The starting design was a nanobody modelled against a helical surface of a PCRF domain-containing protein from Chloroflexota. Every structure and binding outcome described here was computed, and none was measured.

Target sequence: MDALKQEVRQAWEERVIEAQTKIWETIEPELARWQYEQMNAQRLLSKAQDQAGRETWQTQVDVYQMLVIEAENDLEKEQEELALCEAMIAEIDADLAASD

Starting nanobody: QVQLVESGGGLVQAGDSLRLACAASGIDASSYAIGWFRQAPGKEREYIARISSSDGREYYADSVKGRYTISRDNAKNTAYLQMNSLKPEDTANYYCAAVDAGSVYFDFPVESYWGQGTQVTVSS

Predicted structure:
Amino acid sequence: MDALKQEVRQAWEERVIEAQTKIWETIEPELARWQYEQMNAQRLLSKAQDQAGRETWQTQVDVYQMLVIEAENDLEKEQEELALCEAMIAEIDADLAASD
Amino acid sequence: QVQLVESGGGLVQAGDSLRLACAASGIDASSYAIGWFRQAPGKEREYIARISSSDGREYYADSVKGRYTISRDNAKNTAYLQMNSLKPEDTANYYCAAVDAGSVYFDFPVESYWGQGTQVTVSS
Repeated sequence: MDALKQEVRQAWEERVIEAQTKIWETIEPELARWQYEQMNAQRLLSKAQDQAGRETWQTQVDVYQMLVIEAENDLEKEQEELALCEAMIAEIDADLAASD
Repeated sequence: QVQLVESGGGLVQAGDSLRLACAASGIDASSYAIGWFRQAPGKEREYIARISSSDGREYYADSVKGRYTISRDNAKNTAYLQMNSLKPEDTANYYCAAVDAGSVYFDFPVESYWGQGTQVTVSS
């Protein structure tokens, strides 16, 4: 019985690691990159000398805003996954403690 | 040649509904993230909705969440924005854009395609 609960606990722990890896290796680097490129586009927009240049860089600011928002939503999704996994692990740990 | 054409704008009263369409040619729109933006007079363009190419996941800005629904019809190569319970503050020029998510990792400036806009005016 406790061995099966430990097996289920391990599965939840693997999901924690998976979510943390997505955050660390993909989501946070992408968010930082899109924020940096948006700042870059905003700077170039402020320097534009004609309507064509302003349209070009305004378009880029808008595209990077979309990418930033999507990365923020992905981060929130993974943070919600982490909270779920941590709650499930805590429940298993309480159950195991009660059996002892 | 890539072209996005918005349609469906017009003059309506508060509480009315409108459906905007973004018809694509020269690309397969199902391979692109399709976003909707709007620009009210004297304001910066606002990102308001998106449908992802990869998983169909939808995004809505808080200002429109619960009132707007984005969809796509791949057979018609067209994306739609259903706008319900319209308010005067929704008055704006509405633009659709197609962004190849893959190209954003390789290019700066990123190539994107934009429509000309369609005007929505909501009177009180």

Residues are numbered sequentially along each chain, without an antibody scheme. The nanobody's CDR3 covered a largely hydrophobic target patch that included W34, W57, V63, Y64 and L67. Its framework residues F37, R45 and W114 gathered around target D62, while Y47 lay against target M66 and I69. In CDR2, R50 and R57 formed salt bridges with target E70, and R57 also paired with target D74.

The first mutant carried V110Y, replacing a CDR3 valine that rested against target V63 and Y64 and made a backbone hydrogen bond to Q60. Predicted binding was much weaker, and the nanobody could not be placed reliably. Tyrosine was probably too large for a site so close to the helix. The starting sequence remained the working design.

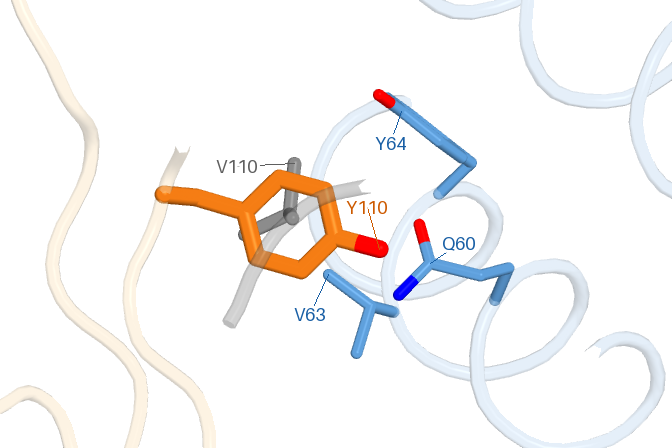
V110Y overlaid on the earlier pose near target Q60, V63 and Y64, with the old side chain gray, the new one orange and target residues blue. Each close-up shows one of several predicted models, with close polar atoms joined by dashes; the text counts only contacts that most of the models share.

R57H/V99I/F108S changed the arginine paired with target E70 and D74, a valine touching V63 and M66, and a phenylalanine lying among E37, N40, L44, W57 and Y64. This mutant had weaker predicted binding and no dependable pose. Losing the aromatic ring or the charge could have been responsible, but their effects were not separated.

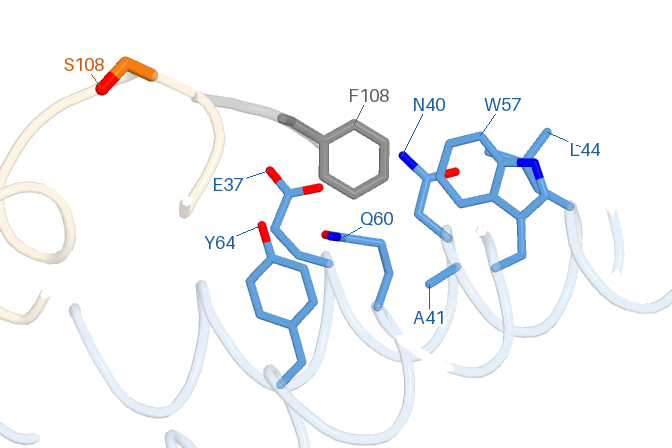
F108S overlaid on the earlier pose, with target E37, N40, L44, W57 and Y64.

In V99F/F108K/V110T, all the substitutions fell on hydrophobic CDR3 residues, which between them covered target W57, V63, Y64 and M66. Predicted binding became far weaker. No trustworthy contacts emerged, though a charge and a hydroxyl may have suited this nonpolar patch poorly, and F99 may have crowded it.

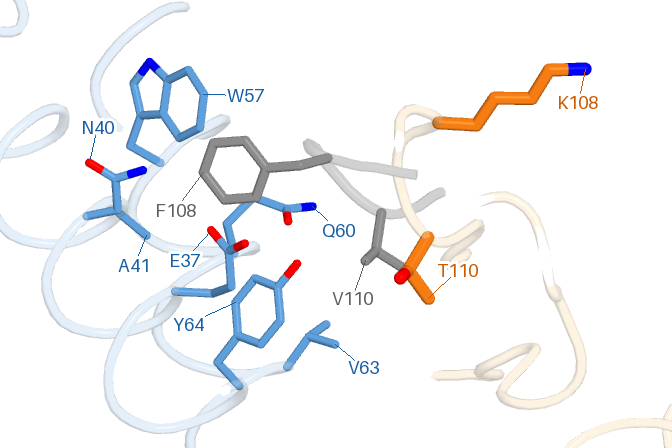
F108K/V110T superimposed on the earlier pose beside target W57, Q60, V63 and Y64.

V110I added one carbon to the valine next to target V63 and Y64. Predicted binding was essentially unchanged, and the substitution was not retained. I110 lay against Y64 and made backbone hydrogen bonds to Q60 and Y64. Elsewhere, binder F108 gained target A41 and binder Y105 lost target W34. The site apparently tolerated a small aliphatic extension.

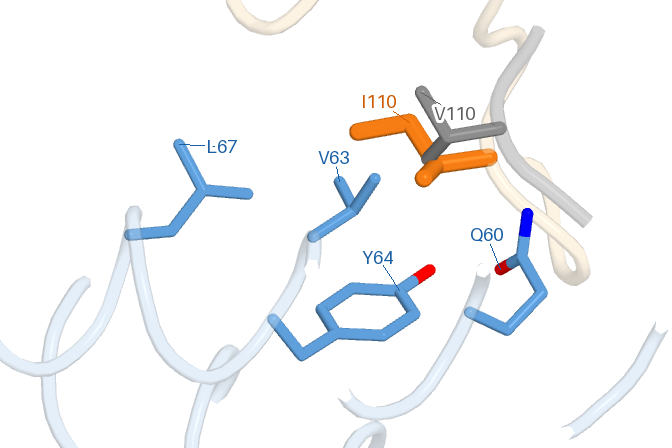
V110I with target Q60, V63, Y64 and L67.

The next mutant, R57N/V104Q/Y105W/P109Y, altered the salt-bridging R57 along with part of CDR3. There, V104 had touched target W34 and L67, Y105 had engaged E30, R33 and W34, and P109 had met W57 and Q60. The result was weaker predicted binding. The placement was uncertain, so contacts could not show which substitution mattered.

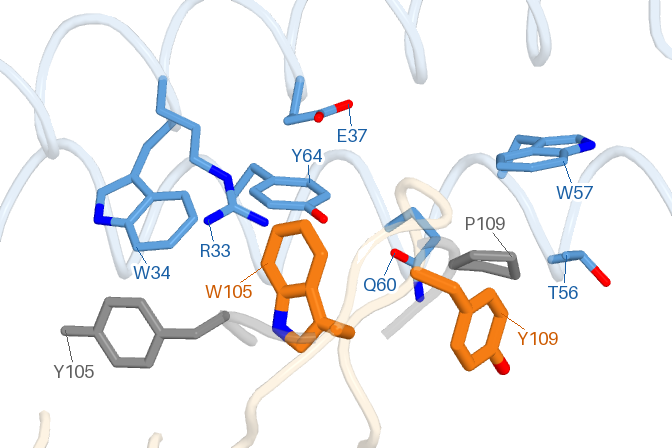
Y105W/P109Y overlaid on the earlier pose near target R33, W34, W57 and Q60.

R50K/V104D/F108Y/S112E replaced the arginine on target M66 and E70, the valine on W34 and L67, the phenylalanine beside W57 and Y64, and a serine that grazed T59 and V63. Binding was predicted to be much weaker, with no well-defined complex. Two new carboxylates near hydrophobic parts of an acidic target were a plausible cause.

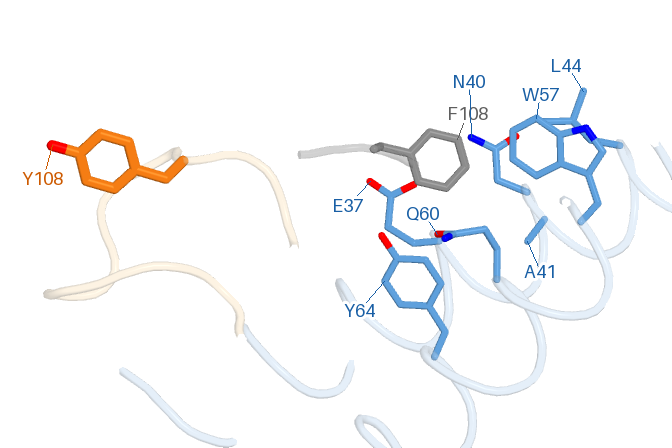
F108Y superimposed on the earlier pose among target E37, N40, L44, W57 and Y64.

V104M/Y105M/P109I put methionines at the positions contacting target E30, R33, W34 and L67, and isoleucine in place of the proline on W57 and Q60. Predicted binding weakened, and the pose was unresolved. Flexible methionines may have supported the loop less well, although no single substitution could be blamed.

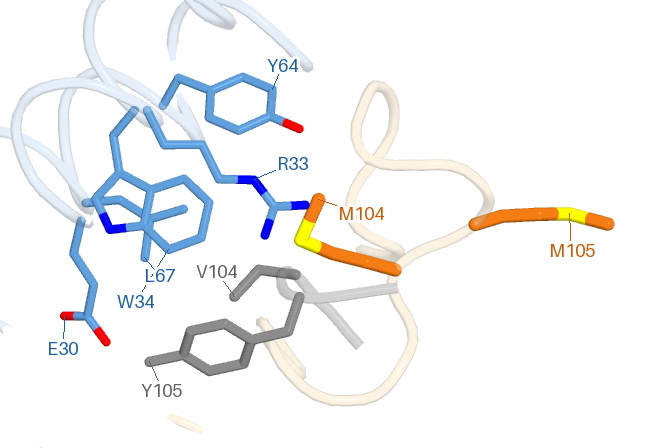
V104M/Y105M overlaid on the earlier pose, with target E30, R33, W34, Y64 and L67.

V99I/F106L/F108Y changed the valine on target V63 and M66, a phenylalanine that only brushed R33, and the broadly engaged F108. Predicted binding stayed about the same, so the starting sequence was still the working design. I99 and L106 kept their predecessors' contacts, whereas Y108 only skimmed target Y64. Binder Y105 also lost some contacts, and binder Y47 gained packing against target E70. The broad packing of F108 therefore seemed dispensable, at least in this combination.

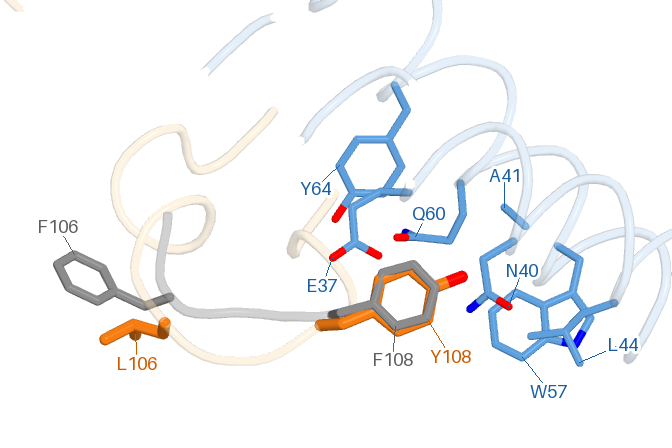
F106L/F108Y with target E37, N40, L44, W57 and Y64.

P109I was then tested alone, replacing the CDR3 proline against target W57 and Q60. Predicted binding was stronger, and this mutant became the working design. I109 touched the same two residues, while target Y64 gained packing from binder V104 and a backbone hydrogen bond from binder F108. Some contacts with target R33, E37 and D62 were lost. Removing the proline ring may have let the loop settle against Y64 while keeping a hydrophobic side chain on W57.

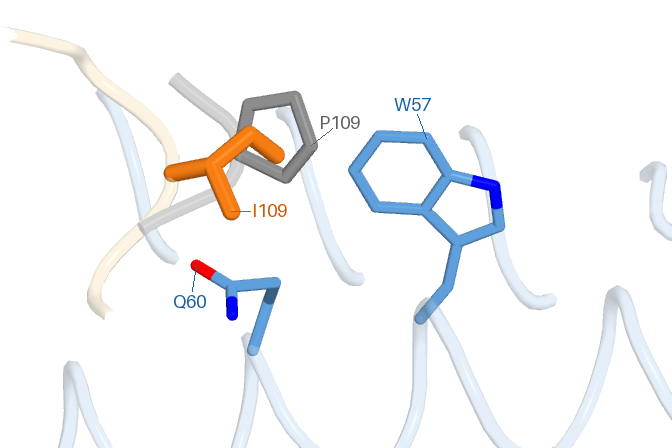
P109I beside target W57 and Q60.

On this background, V99Y introduced an aromatic ring where valine had contacted target V63 and M66. It gave much weaker predicted binding and no reliable placement. Crowding was the likely reason, consistent with the tolerated mutant containing I99 and the poor showing of the one containing F99.

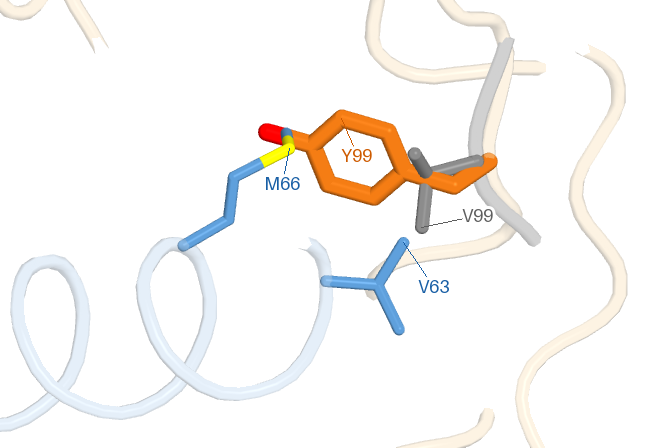
V99Y superimposed on the earlier pose next to target V63 and M66.

S112G removed a CDR3 side chain that had made only glancing contact with target T59 and V63. Predicted binding was far weaker, and the complex was poorly defined. Such slight contacts did not explain the loss, although glycine may have loosened the base of the loop.

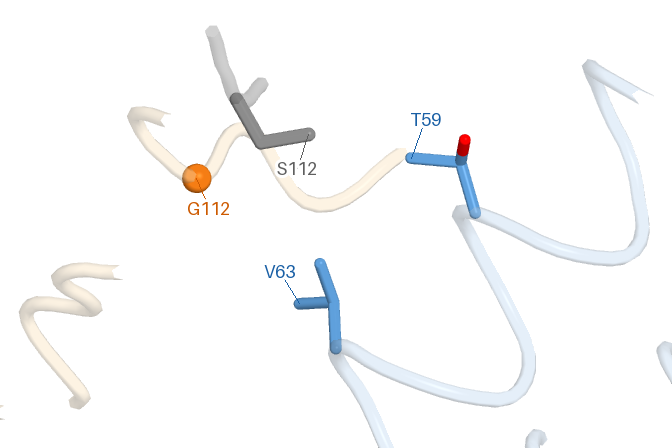
S112G near target T59 and V63.

R50D/Y59N/I109P reversed the charge paired with target E70, shortened the CDR2 residue on I69, and restored proline at the position touching W57 and Q60. Binding was predicted to be stronger, and all three substitutions passed into the working design. D50 still lay against target M66 and E70, now close to a like charge. N59 touched E70 and hydrogen-bonded to N73, while P109 had no consistent contact. The bond to N73 may have helped, but the contacts explained the gain poorly, since both salt bridges to E70 had disappeared.

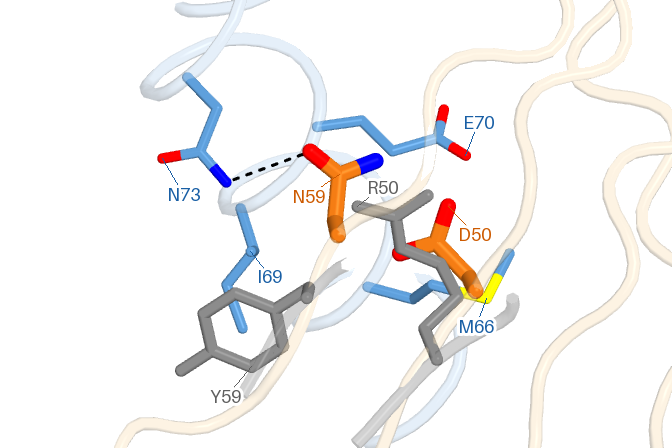
R50D/Y59N with target M66, I69, E70 and N73.

D50R/S54D/V110I changed the aspartate beside target M66 and E70, a CDR2 serine without a stable partner, and V110, which by now lay against target W34, Y64 and L67. Weaker predicted binding followed, with a shifted pose. R50 regained its salt bridge to E70, D54 paired with K77 but approached the like-charged D74, and I110 met W34, V63 and L67. Binder N59 lost its bond to target N73, and binder Y47 left target M66. The rearrangement may have cost more than the salt bridges supplied.

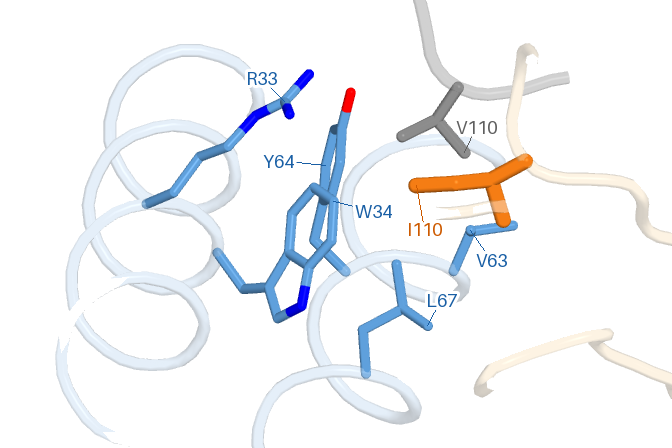
V110I among target R33, W34, V63, Y64 and L67.

R57P/N59D/A101V/Y105D affected two loops. In CDR2, R57 had engaged target N73, D74 and K77, and N59 had met E70 and N73. In CDR3, A101 had touched target W34 and L67, and Y105 had bonded to the backbone of E25. Predicted binding was much weaker. P57 made no lasting contact, D59 touched I69, V101 kept only L67, and D105 grazed R33. Lost polar contacts and added negative charge probably both contributed.

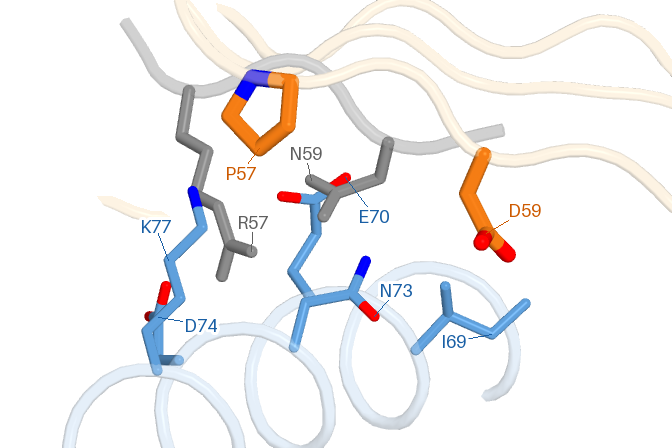
R57P/N59D with target I69, E70, N73, D74 and K77.

D50E/N59S/Y105H/V110L replaced the two CDR2 residues on target E70, the tyrosine bonded to E25, and the valine on W34, Y64 and L67. This combination weakened predicted binding. E50 added target I69 but stayed near E70, S59 preserved the bond to N73, and L110 covered V63, Y64 and L67. H105 had no steady partner, binder Y47 lost target M66, and binder R57 exchanged its salt bridge with target D74 for one with E76. Any of these losses might have mattered.

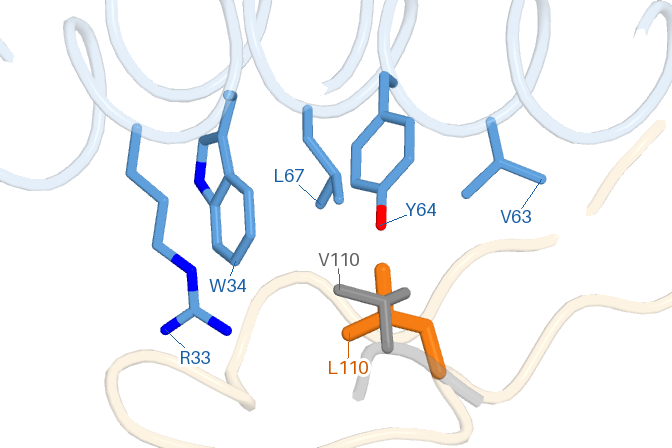
V110L among target R33, W34, V63, Y64 and L67.

S31T/N59Y/P109I/V110I altered two residues without steady contacts, S31 in CDR1 and P109, together with the asparagine on target E70 and N73 and the valine on W34, Y64 and L67. Predicted binding was stronger, and the mutant became the working design. Y59 lay along target E70, N73 and D74 and hydrogen-bonded to D74, while T31 found no partner. I109 covered W57 and Q60, and I110 covered V63 and Y64. Backbone hydrogen bonds again linked binder position 110 to target Q60 and binder F108 to target Y64. Better seating of both loops was a plausible explanation, though no substitution was isolated.

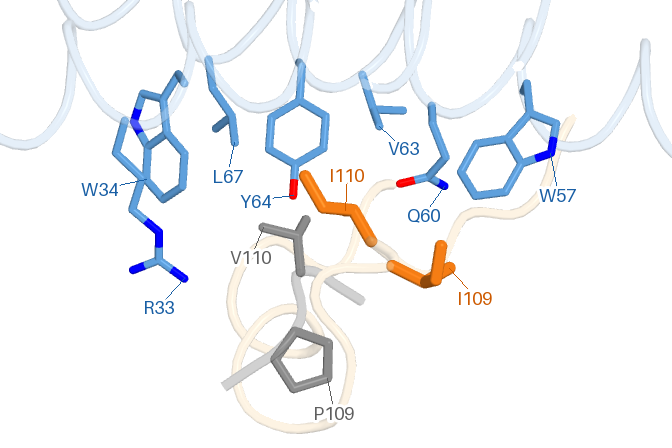
P109I/V110I with target W57, Q60, V63 and Y64.

This mutant was the best design overall and differed from the start by S31T/R50D/P109I/V110I. Its predicted binding was much stronger than that of the starting nanobody, and its interface was modelled with moderate confidence.

Final nanobody: QVQLVESGGGLVQAGDSLRLACAASGIDASTYAIGWFRQAPGKEREYIADISSSDGREYYADSVKGRYTISRDNAKNTAYLQMNSLKPEDTANYYCAAVDAGSVYFDFIIESYWGQGTQVTVSS

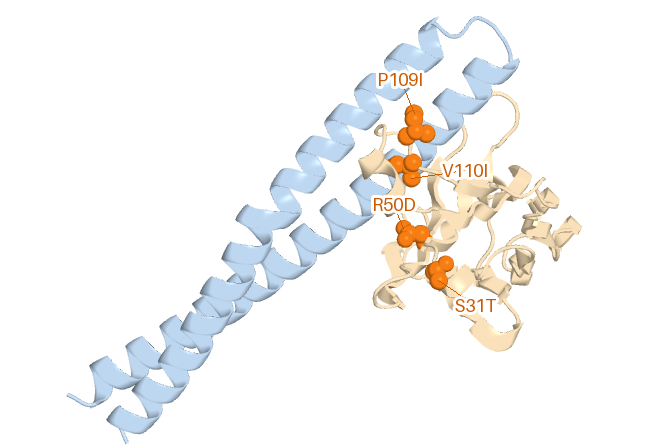
The whole final complex, with the target pale blue, the nanobody pale orange and side chains that differ from the start as orange spheres.

Taken together, the predictions favored aliphatic CDR3 side chains along the target helix from W57 to M66. Binder position 99 suited valine, or possibly isoleucine, against target V63 and M66, and position 110 suited valine or isoleucine against V63 and Y64. Isoleucine at 109, on target W57 and Q60, was the only substitution to strengthen predicted binding alone, although proline also appeared in an improved mutant. Position 108 was aromatic in every design that held its ground, and backbone hydrogen bonds from 108 and 110 tied the final loop to the helix. Framework F37, R45 and W114 around target D62, and Y47 on M66 and I69, also carried the interface but were never varied.

Near target E70, N73 and D74, the predictions favored binder R57 paired with D74 and a hydrogen-bonding tyrosine or asparagine at 59, with framework K65 also bonding to N73 in the final model. A salt bridge from position 50 was not required, although aspartate was never shown to help by itself. The clearest things to avoid were tyrosine at 99 or 110 and glycine at 112. With less certainty, because they came in combinations, the predictions also disfavored replacing R57, placing serine or lysine at 108, and adding acidic side chains to CDR3.